Side-chain changes in a nanobody directed at a protein adenylyltransferase

The target is a protein adenylyltransferase, or possibly one domain of it.

Target sequence: MMKFNEIKQMLAEHKQELKDKFRVKEIGVFGSYIRGKETEKSDVDMLVEFYGPPGWEFIDLEDYLSNLIGVKVDLVMKTALKPRIGKHILREVQYI

Starting nanobody, numbered sequentially along the chain: EVQLVESGGGLVQAGGSLRLSCVASGITFDLPYMAWYRQPPGNERDWVATIYKDGTYYADSVKGRFTVSRDNAKNTLYLQMNSLEPEDTATYYCWDYGDHIWGQGTLVTVSS

All structures and binding effects here are computed estimates that only experiment could confirm.

The first round applies Y33->E + Y57->Q to the starting nanobody, which serves as the reference until a variant surpasses it. Y33 in CDR1 rests against target P53, M77 and A80, and Y57 in CDR2 also meets P53. In the model, the variant behaves as a compromised binder, and it is set aside. No reliable complex emerges. Trading aromatic rings for polar groups probably suits this nonpolar surface poorly, though the two changes cannot be separated.

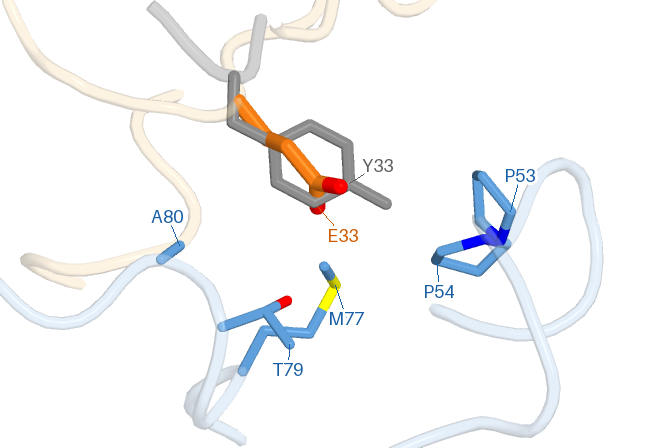
Y33->E near target P53, M77 and A80, with the old side chain in gray, the new one in orange and target residues in blue. Dashes in these pictures mark polar contacts in a single prediction; the text goes by what most predictions agree on, which may be fewer bonds.

Next comes T28->R + G98->L. T28 in CDR1 grazes target K82, while G98 in CDR3 brushes A80 and K82. The predicted outcome is a loss of binding, and neither change is kept. The variant's placement is uncertain. Arginine might be repelled by the target lysine, or leucine might crowd a spot that glycine leaves open.

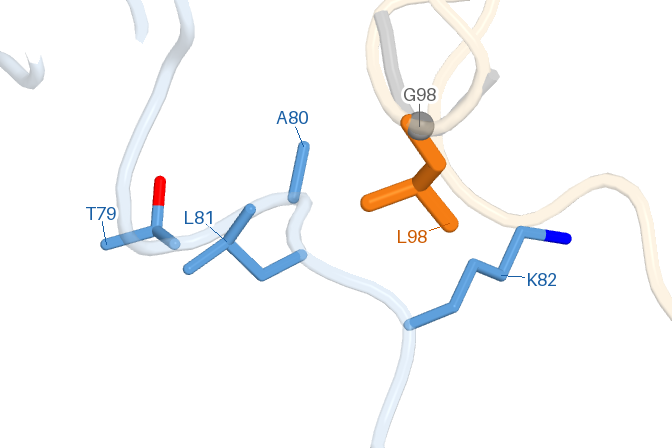
G98->L beside target T79, A80, L81 and K82, overlaid on the reference pose.

Y33->W + Y97->V alters two tyrosines that share target M77. Y33 also touches P53 and A80, and Y97 in CDR3 lies against F58. The calculations indicate that the pair disfavors complex formation, so the reference stands. No dependable pose is found. Both new residues are hydrophobic, which suggests that shape matters too: tryptophan may be too large, or valine too short.

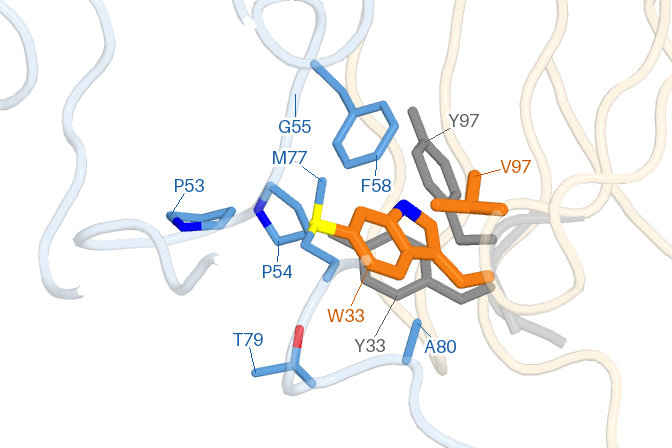
Y33->W + Y97->V with target P53, F58, M77 and A80.

In Y57->M + H100->K, the tyrosine on target P53 changes along with a CDR3 histidine that touches target V76 and hydrogen-bonds to the backbone of L75. The variant is predicted to bind far more strongly and becomes the reference. M57 still meets P53. K100 keeps the backbone bond, lies along target F58 and L75, and forms salt bridges with E62 and D74. Elsewhere, binder T50 and Y97 gain hydrogen bonds to the backbone of target P54 and G55, respectively, and binder W95 reaches I59. Lysine seems well matched to a site with a nonpolar approach and acidic groups beyond it, but this round cannot divide the credit between the changes.

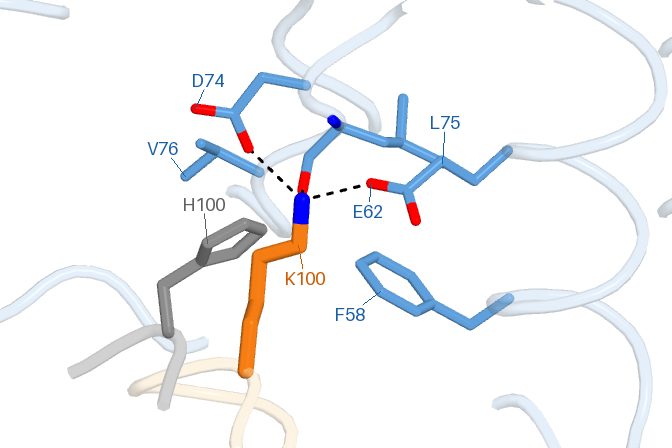
H100->K among target F58, E62, D74, L75 and V76.

D99->L removes a CDR3 aspartate that forms a salt bridge with target K82. The variant behaves as an improved binder in the model and is adopted as the reference. L99 makes no lasting contact with the target, but the backbone of binder D30 now hydrogen-bonds to K82. The benefit may be indirect, with the lysine released to engage CDR1. An exposed salt bridge can be worth little, because water solvates both partners well.

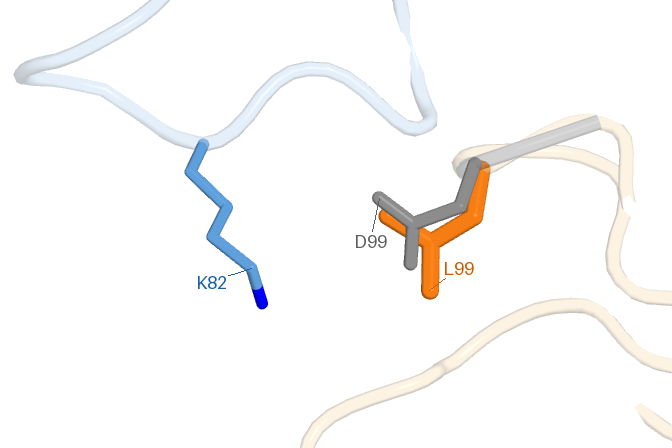
D99->L and target K82.

Y52->D replaces a CDR2 ring that sits against target P53. The computed outcome is a large loss of binding, and Y52 stays. The complex cannot be placed with confidence. Proline pairs well with an aromatic face, whereas a short carboxylate would probably cover little of it and be costly to strip of water.

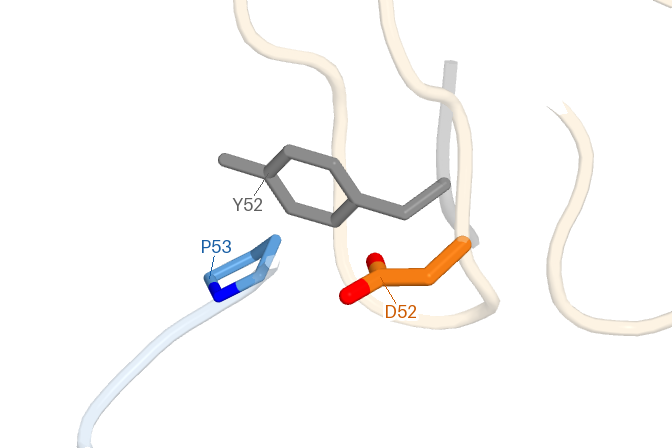
Y52->D beside target P53.

The next round is Y33->K + G98->F. In the current reference, Y33 covers target P53, M77, T79 and A80, and G98 only skims A80. By calculation, the pair strongly disfavors complex formation, and it is dropped. With no trustworthy pose to inspect, a charge on the nonpolar patch and a bulky ring in place of glycine are both plausible causes.

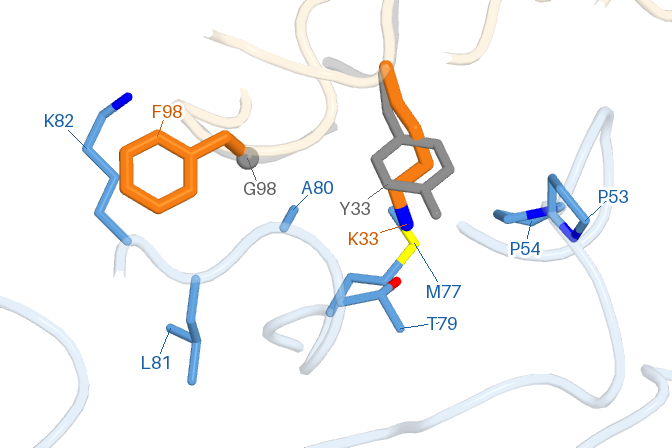
Y33->K + G98->F near target P53, M77, T79 and A80, overlaid on the reference pose.

D30->L + Y97->N involves two loops. D30 in CDR1 holds target K82 through a backbone hydrogen bond and a salt bridge. Y97 lies against target P54, F58 and M77 and hydrogen-bonds to the backbone of P54 and G55. The variant is expected to bind much less strongly than the reference and is not retained. Its binding mode is unresolved. Leucine cannot form the salt bridge and asparagine lacks the tyrosine's reach, so either could contribute.

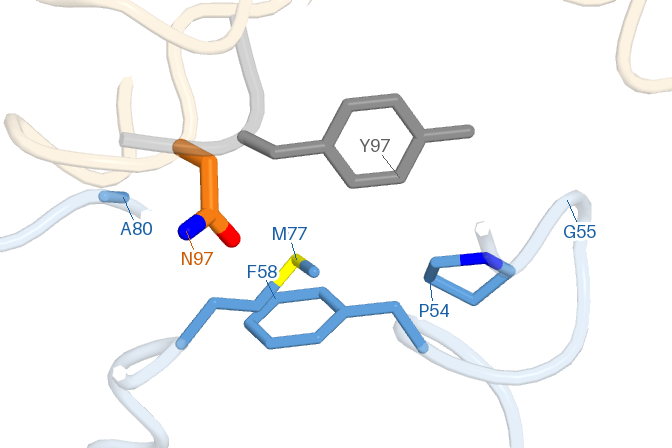
Y97->N with target P54, G55, F58 and M77.

Y52->Q puts a neutral amide in place of the ring on target P53. The modelled variant behaves as a severely compromised binder, leaving the reference unchanged. Q52 still touches P53, and binder Y37 gains a hydrogen bond to the backbone of target G55, but the bond from the D30 backbone to K82 disappears. A flexible amide probably supports the proline less well than a flat ring, letting the interface shift.

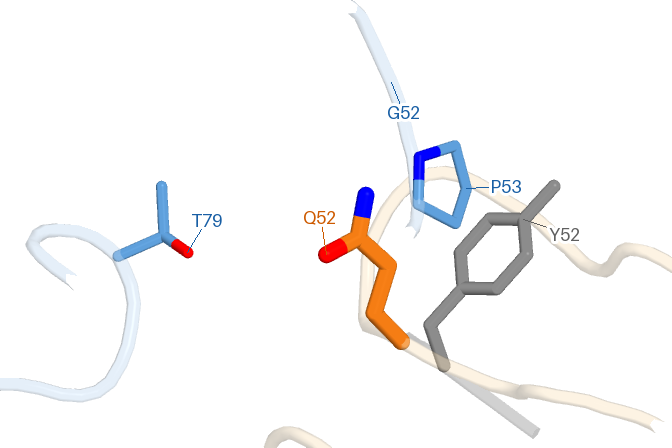
Y52->Q near target G52, P53 and T79.

D30->Q + Y97->L again changes the aspartate paired with target K82 and the tyrosine that spans P54, G55, F58 and M77. The predicted result is a heavy loss of binding, and the pair is discarded. No convincing pose is obtained. Keeping position 30 polar and position 97 hydrophobic appears insufficient, perhaps because the charge of one or the ring and hydroxyl of the other are needed.

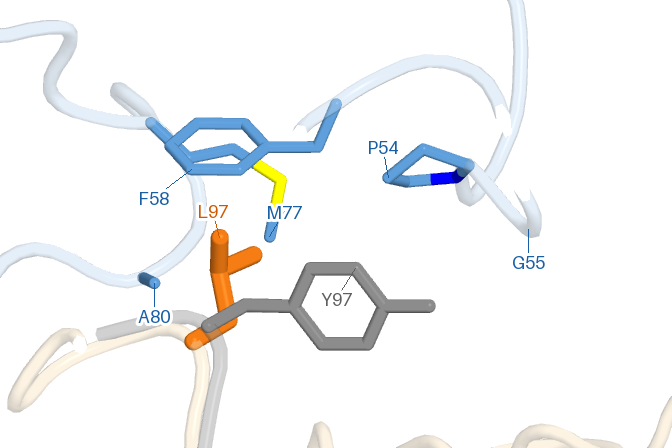
Y97->L near target P54, G55, F58 and M77, overlaid on the reference pose.

Y33->K is then made alone, at the ring covering target P53, M77, T79 and A80. The calculations indicate that it greatly disfavors complex formation, so Y33 remains. The variant has no well-defined pose. This change is therefore damaging even without G98->F, probably because a slender, charged chain cannot stand in for a broad ring on a largely nonpolar patch.

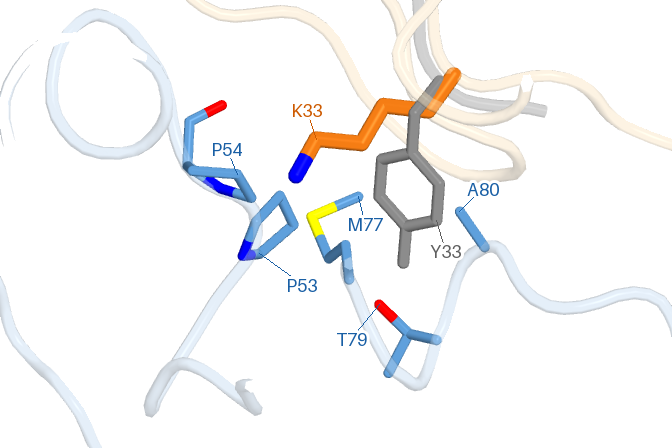
Y33->K near target P53, M77, T79 and A80, overlaid on the reference pose.

Y33->N + Y97->S puts small polar residues in place of the two tyrosines that together cover target P53, P54, F58, M77, T79 and A80. The variant seems, in the model, to bind far less strongly than the reference and goes no further. No stable arrangement is identified. Both residues can hydrogen-bond, but they would presumably leave much of this surface uncovered.

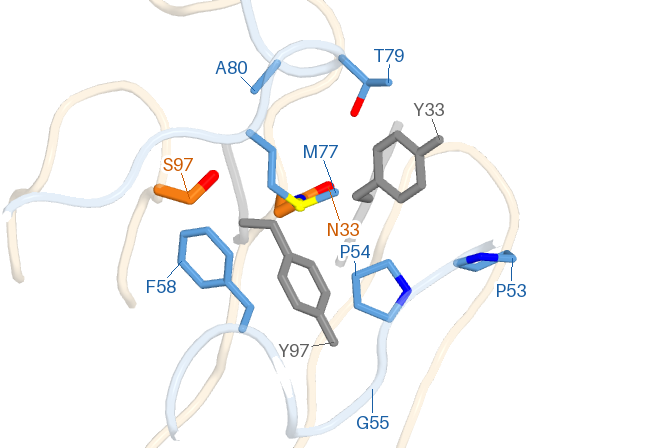
Y33->N + Y97->S with target P53, P54, F58, M77 and A80.

Y52->F removes only the hydroxyl from the ring on target P53. The variant is predicted to behave as a binder about equivalent to the reference, which keeps its tyrosine. F52 lies against P53 as Y52 does. Set beside the aspartate and glutamine results, this suggests that the aromatic ring does the work here and the hydroxyl is dispensable.

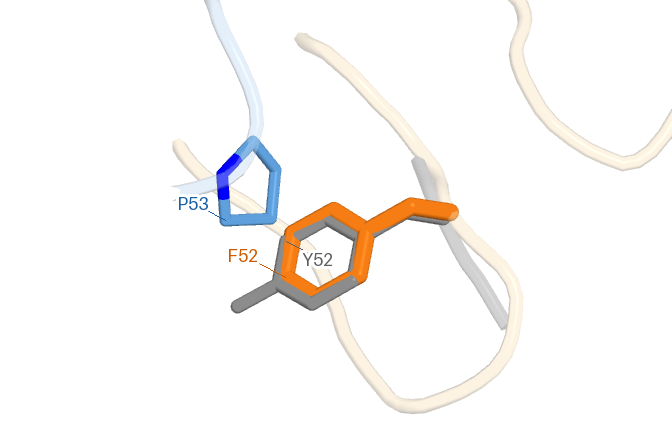
Y52->F against target P53.

Y97->V, now on its own, replaces the tyrosine that contacts target P54, F58 and M77 and bonds to the backbone of P54 and G55. The computed outcome is a major loss of binding, and the change is rejected. The model settles on no credible complex. Valine is probably too short to fill the site, and its side chain offers no hydrogen bond.

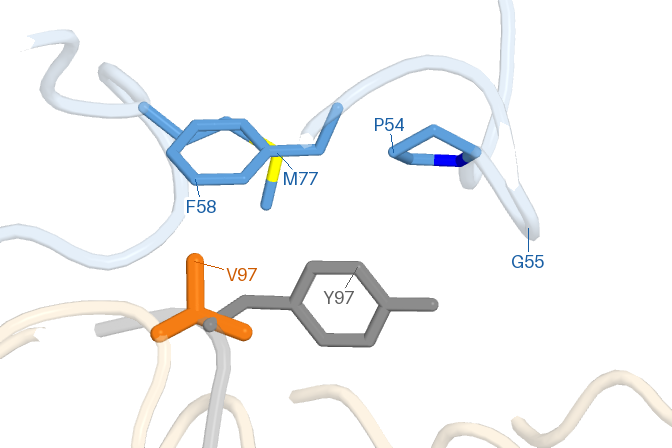
Y97->V with target P54, G55, F58 and M77.

Y97->F keeps the ring that meets target P54, F58 and M77 but deletes its hydroxyl. The calculations show it strongly disfavoring complex formation, and Y97 is retained. F97 touches the same nonpolar partners, yet the hydrogen bonds to the backbone of P54 and G55 are gone. A new bond from binder Y37 to the G55 backbone evidently does not compensate. The hydroxyl thus appears essential here, likely because it satisfies backbone groups that binding shields from water. The same deletion has little predicted effect at binder position 52, where the tyrosine has no such partner.

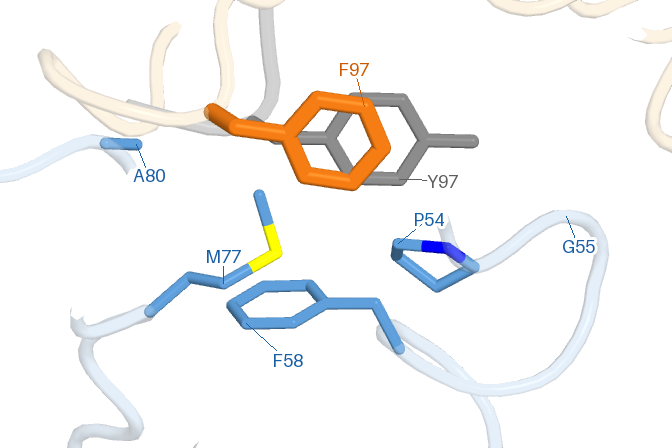
Y97->F with target P54, G55, F58 and M77.

W95->V + Y97->T changes both CDR3 rings that lie on target F58. W95 also touches I59, and Y97 reaches P54, G55 and M77. The variant is expected to bind much less strongly, so the reference holds. Its position on the target is indeterminate. Threonine's hydroxyl probably sits too near the main chain to replace tyrosine's, and since losing Y97 is costly by itself, the role of W95 stays unresolved.

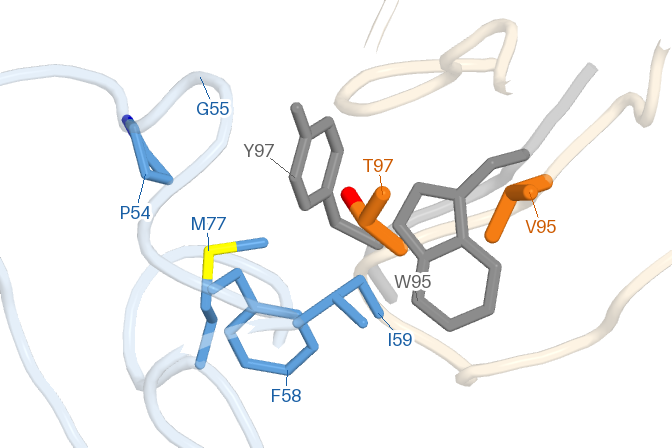
W95->V + Y97->T with target P54, F58, I59 and M77.

M57->R replaces the CDR2 methionine resting on target P53 and P54. In the model, the variant behaves as an improved binder, and it becomes the reference. Binder R57 hydrogen-bonds to the backbone of P53 and forms a salt bridge with target E57. It also comes close to target R23, a like charge, but the new polar interactions apparently outweigh that repulsion and the lost methionine packing.

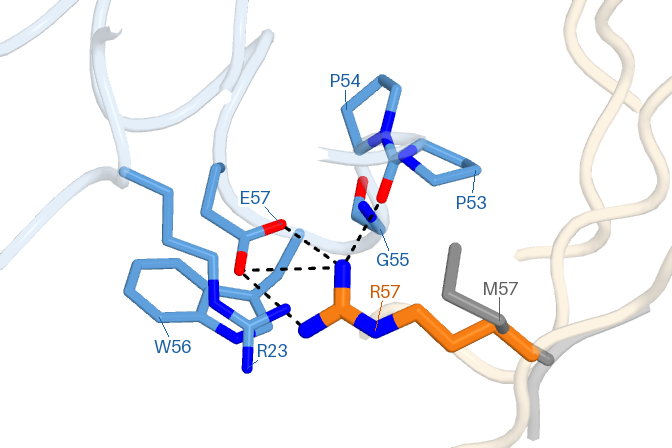
M57->R among target R23, P53, P54 and E57.

K100->T shortens the side chain that runs along target F58 to pair with E62 and D74, at a position also bonded to the backbone of L75. The predicted outcome is a large loss of binding, and K100 stays. No reliable pose remains. Threonine has neither the length nor the charge to engage the acidic pair, which supports the idea that lysine contributed to the earlier gain from Y57->M + H100->K.

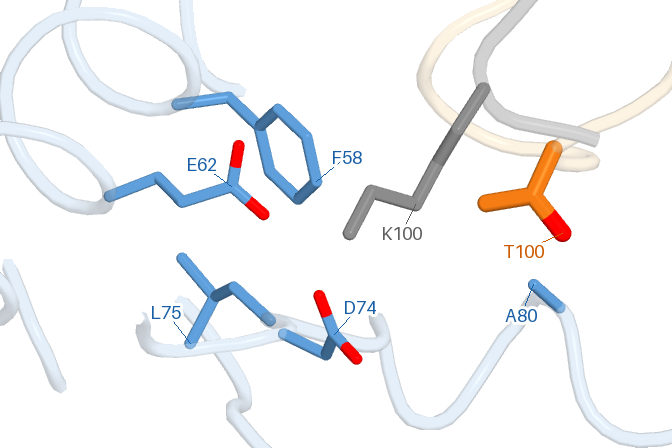
K100->T with target F58, E62, D74 and L75.

R57->Q removes the charge from the binder residue that bonds to the backbone of target P53 and pairs with target E57, close to R23. The calculations indicate that this strongly disfavors complex formation, so arginine is kept. Q57 only grazes P53, P54 and G55, and binder Y97 loses its hydrogen bond to the P54 backbone. Relief from R23 apparently counts for little when glutamine supplies neither arginine's salt bridge nor methionine's packing.

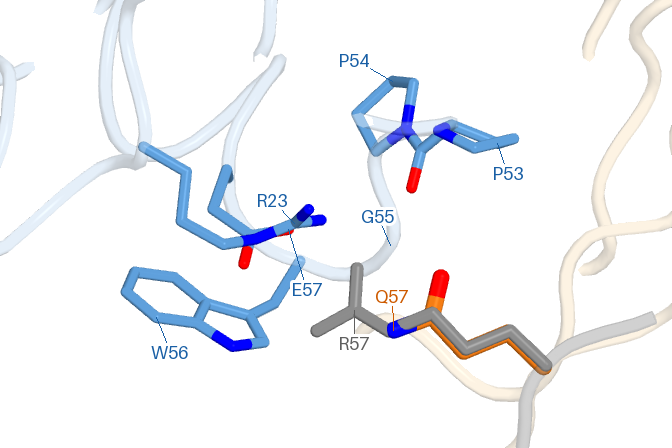
R57->Q among target R23, P53, P54, G55 and E57.

The best design overall carries Y57->R + D99->L + H100->K. It is predicted to bind far more strongly than the starting nanobody, with a confidently modelled interface.

Final sequence: EVQLVESGGGLVQAGGSLRLSCVASGITFDLPYMAWYRQPPGNERDWVATIYKDGTRYADSVKGRFTVSRDNAKNTLYLQMNSLEPEDTATYYCWDYGLKIWGQGTLVTVSS

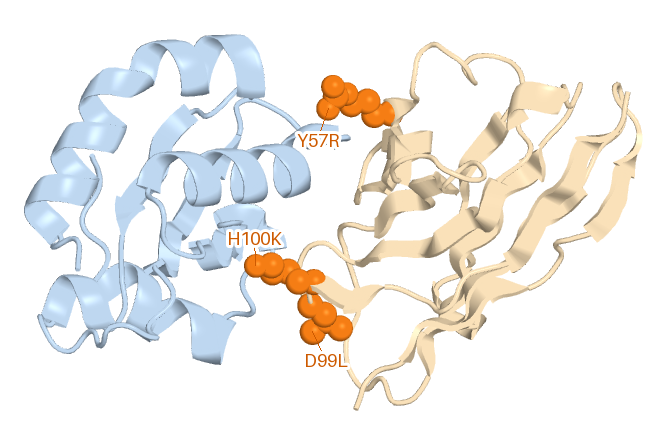
The whole final complex, with the target in pale blue, the binder in pale orange and side chains that differ from the start as orange spheres.

Against this target, the predictions favor an aromatic center flanked by long, positively charged side chains. Binder position 97 calls for tyrosine, with its ring on target P54, F58 and M77 and its hydroxyl available to the backbone of P54 and G55. Position 33 is best left as tyrosine over target M77, T79 and A80, while position 52 accepts tyrosine or phenylalanine against P53. Binder W95, Y37, W47 and W102 extend the aromatic cover across target G55, W56, F58 and I59, though none was changed alone.

At the edges, the predictions favor lysine at binder position 100, facing target E62 and D74, and arginine at position 57, facing target E57 and the P53 backbone. Leucine fares better than aspartate at position 99, with target K82 met instead by binder F29 and D30. They disfavor lysine in place of Y33, aspartate or glutamine in place of Y52, any loss of the Y97 hydroxyl, and shorter, neutral polar residues in place of R57 or K100. Enlarging G98 or replacing D30 also warrants caution, although those changes were only seen alongside others.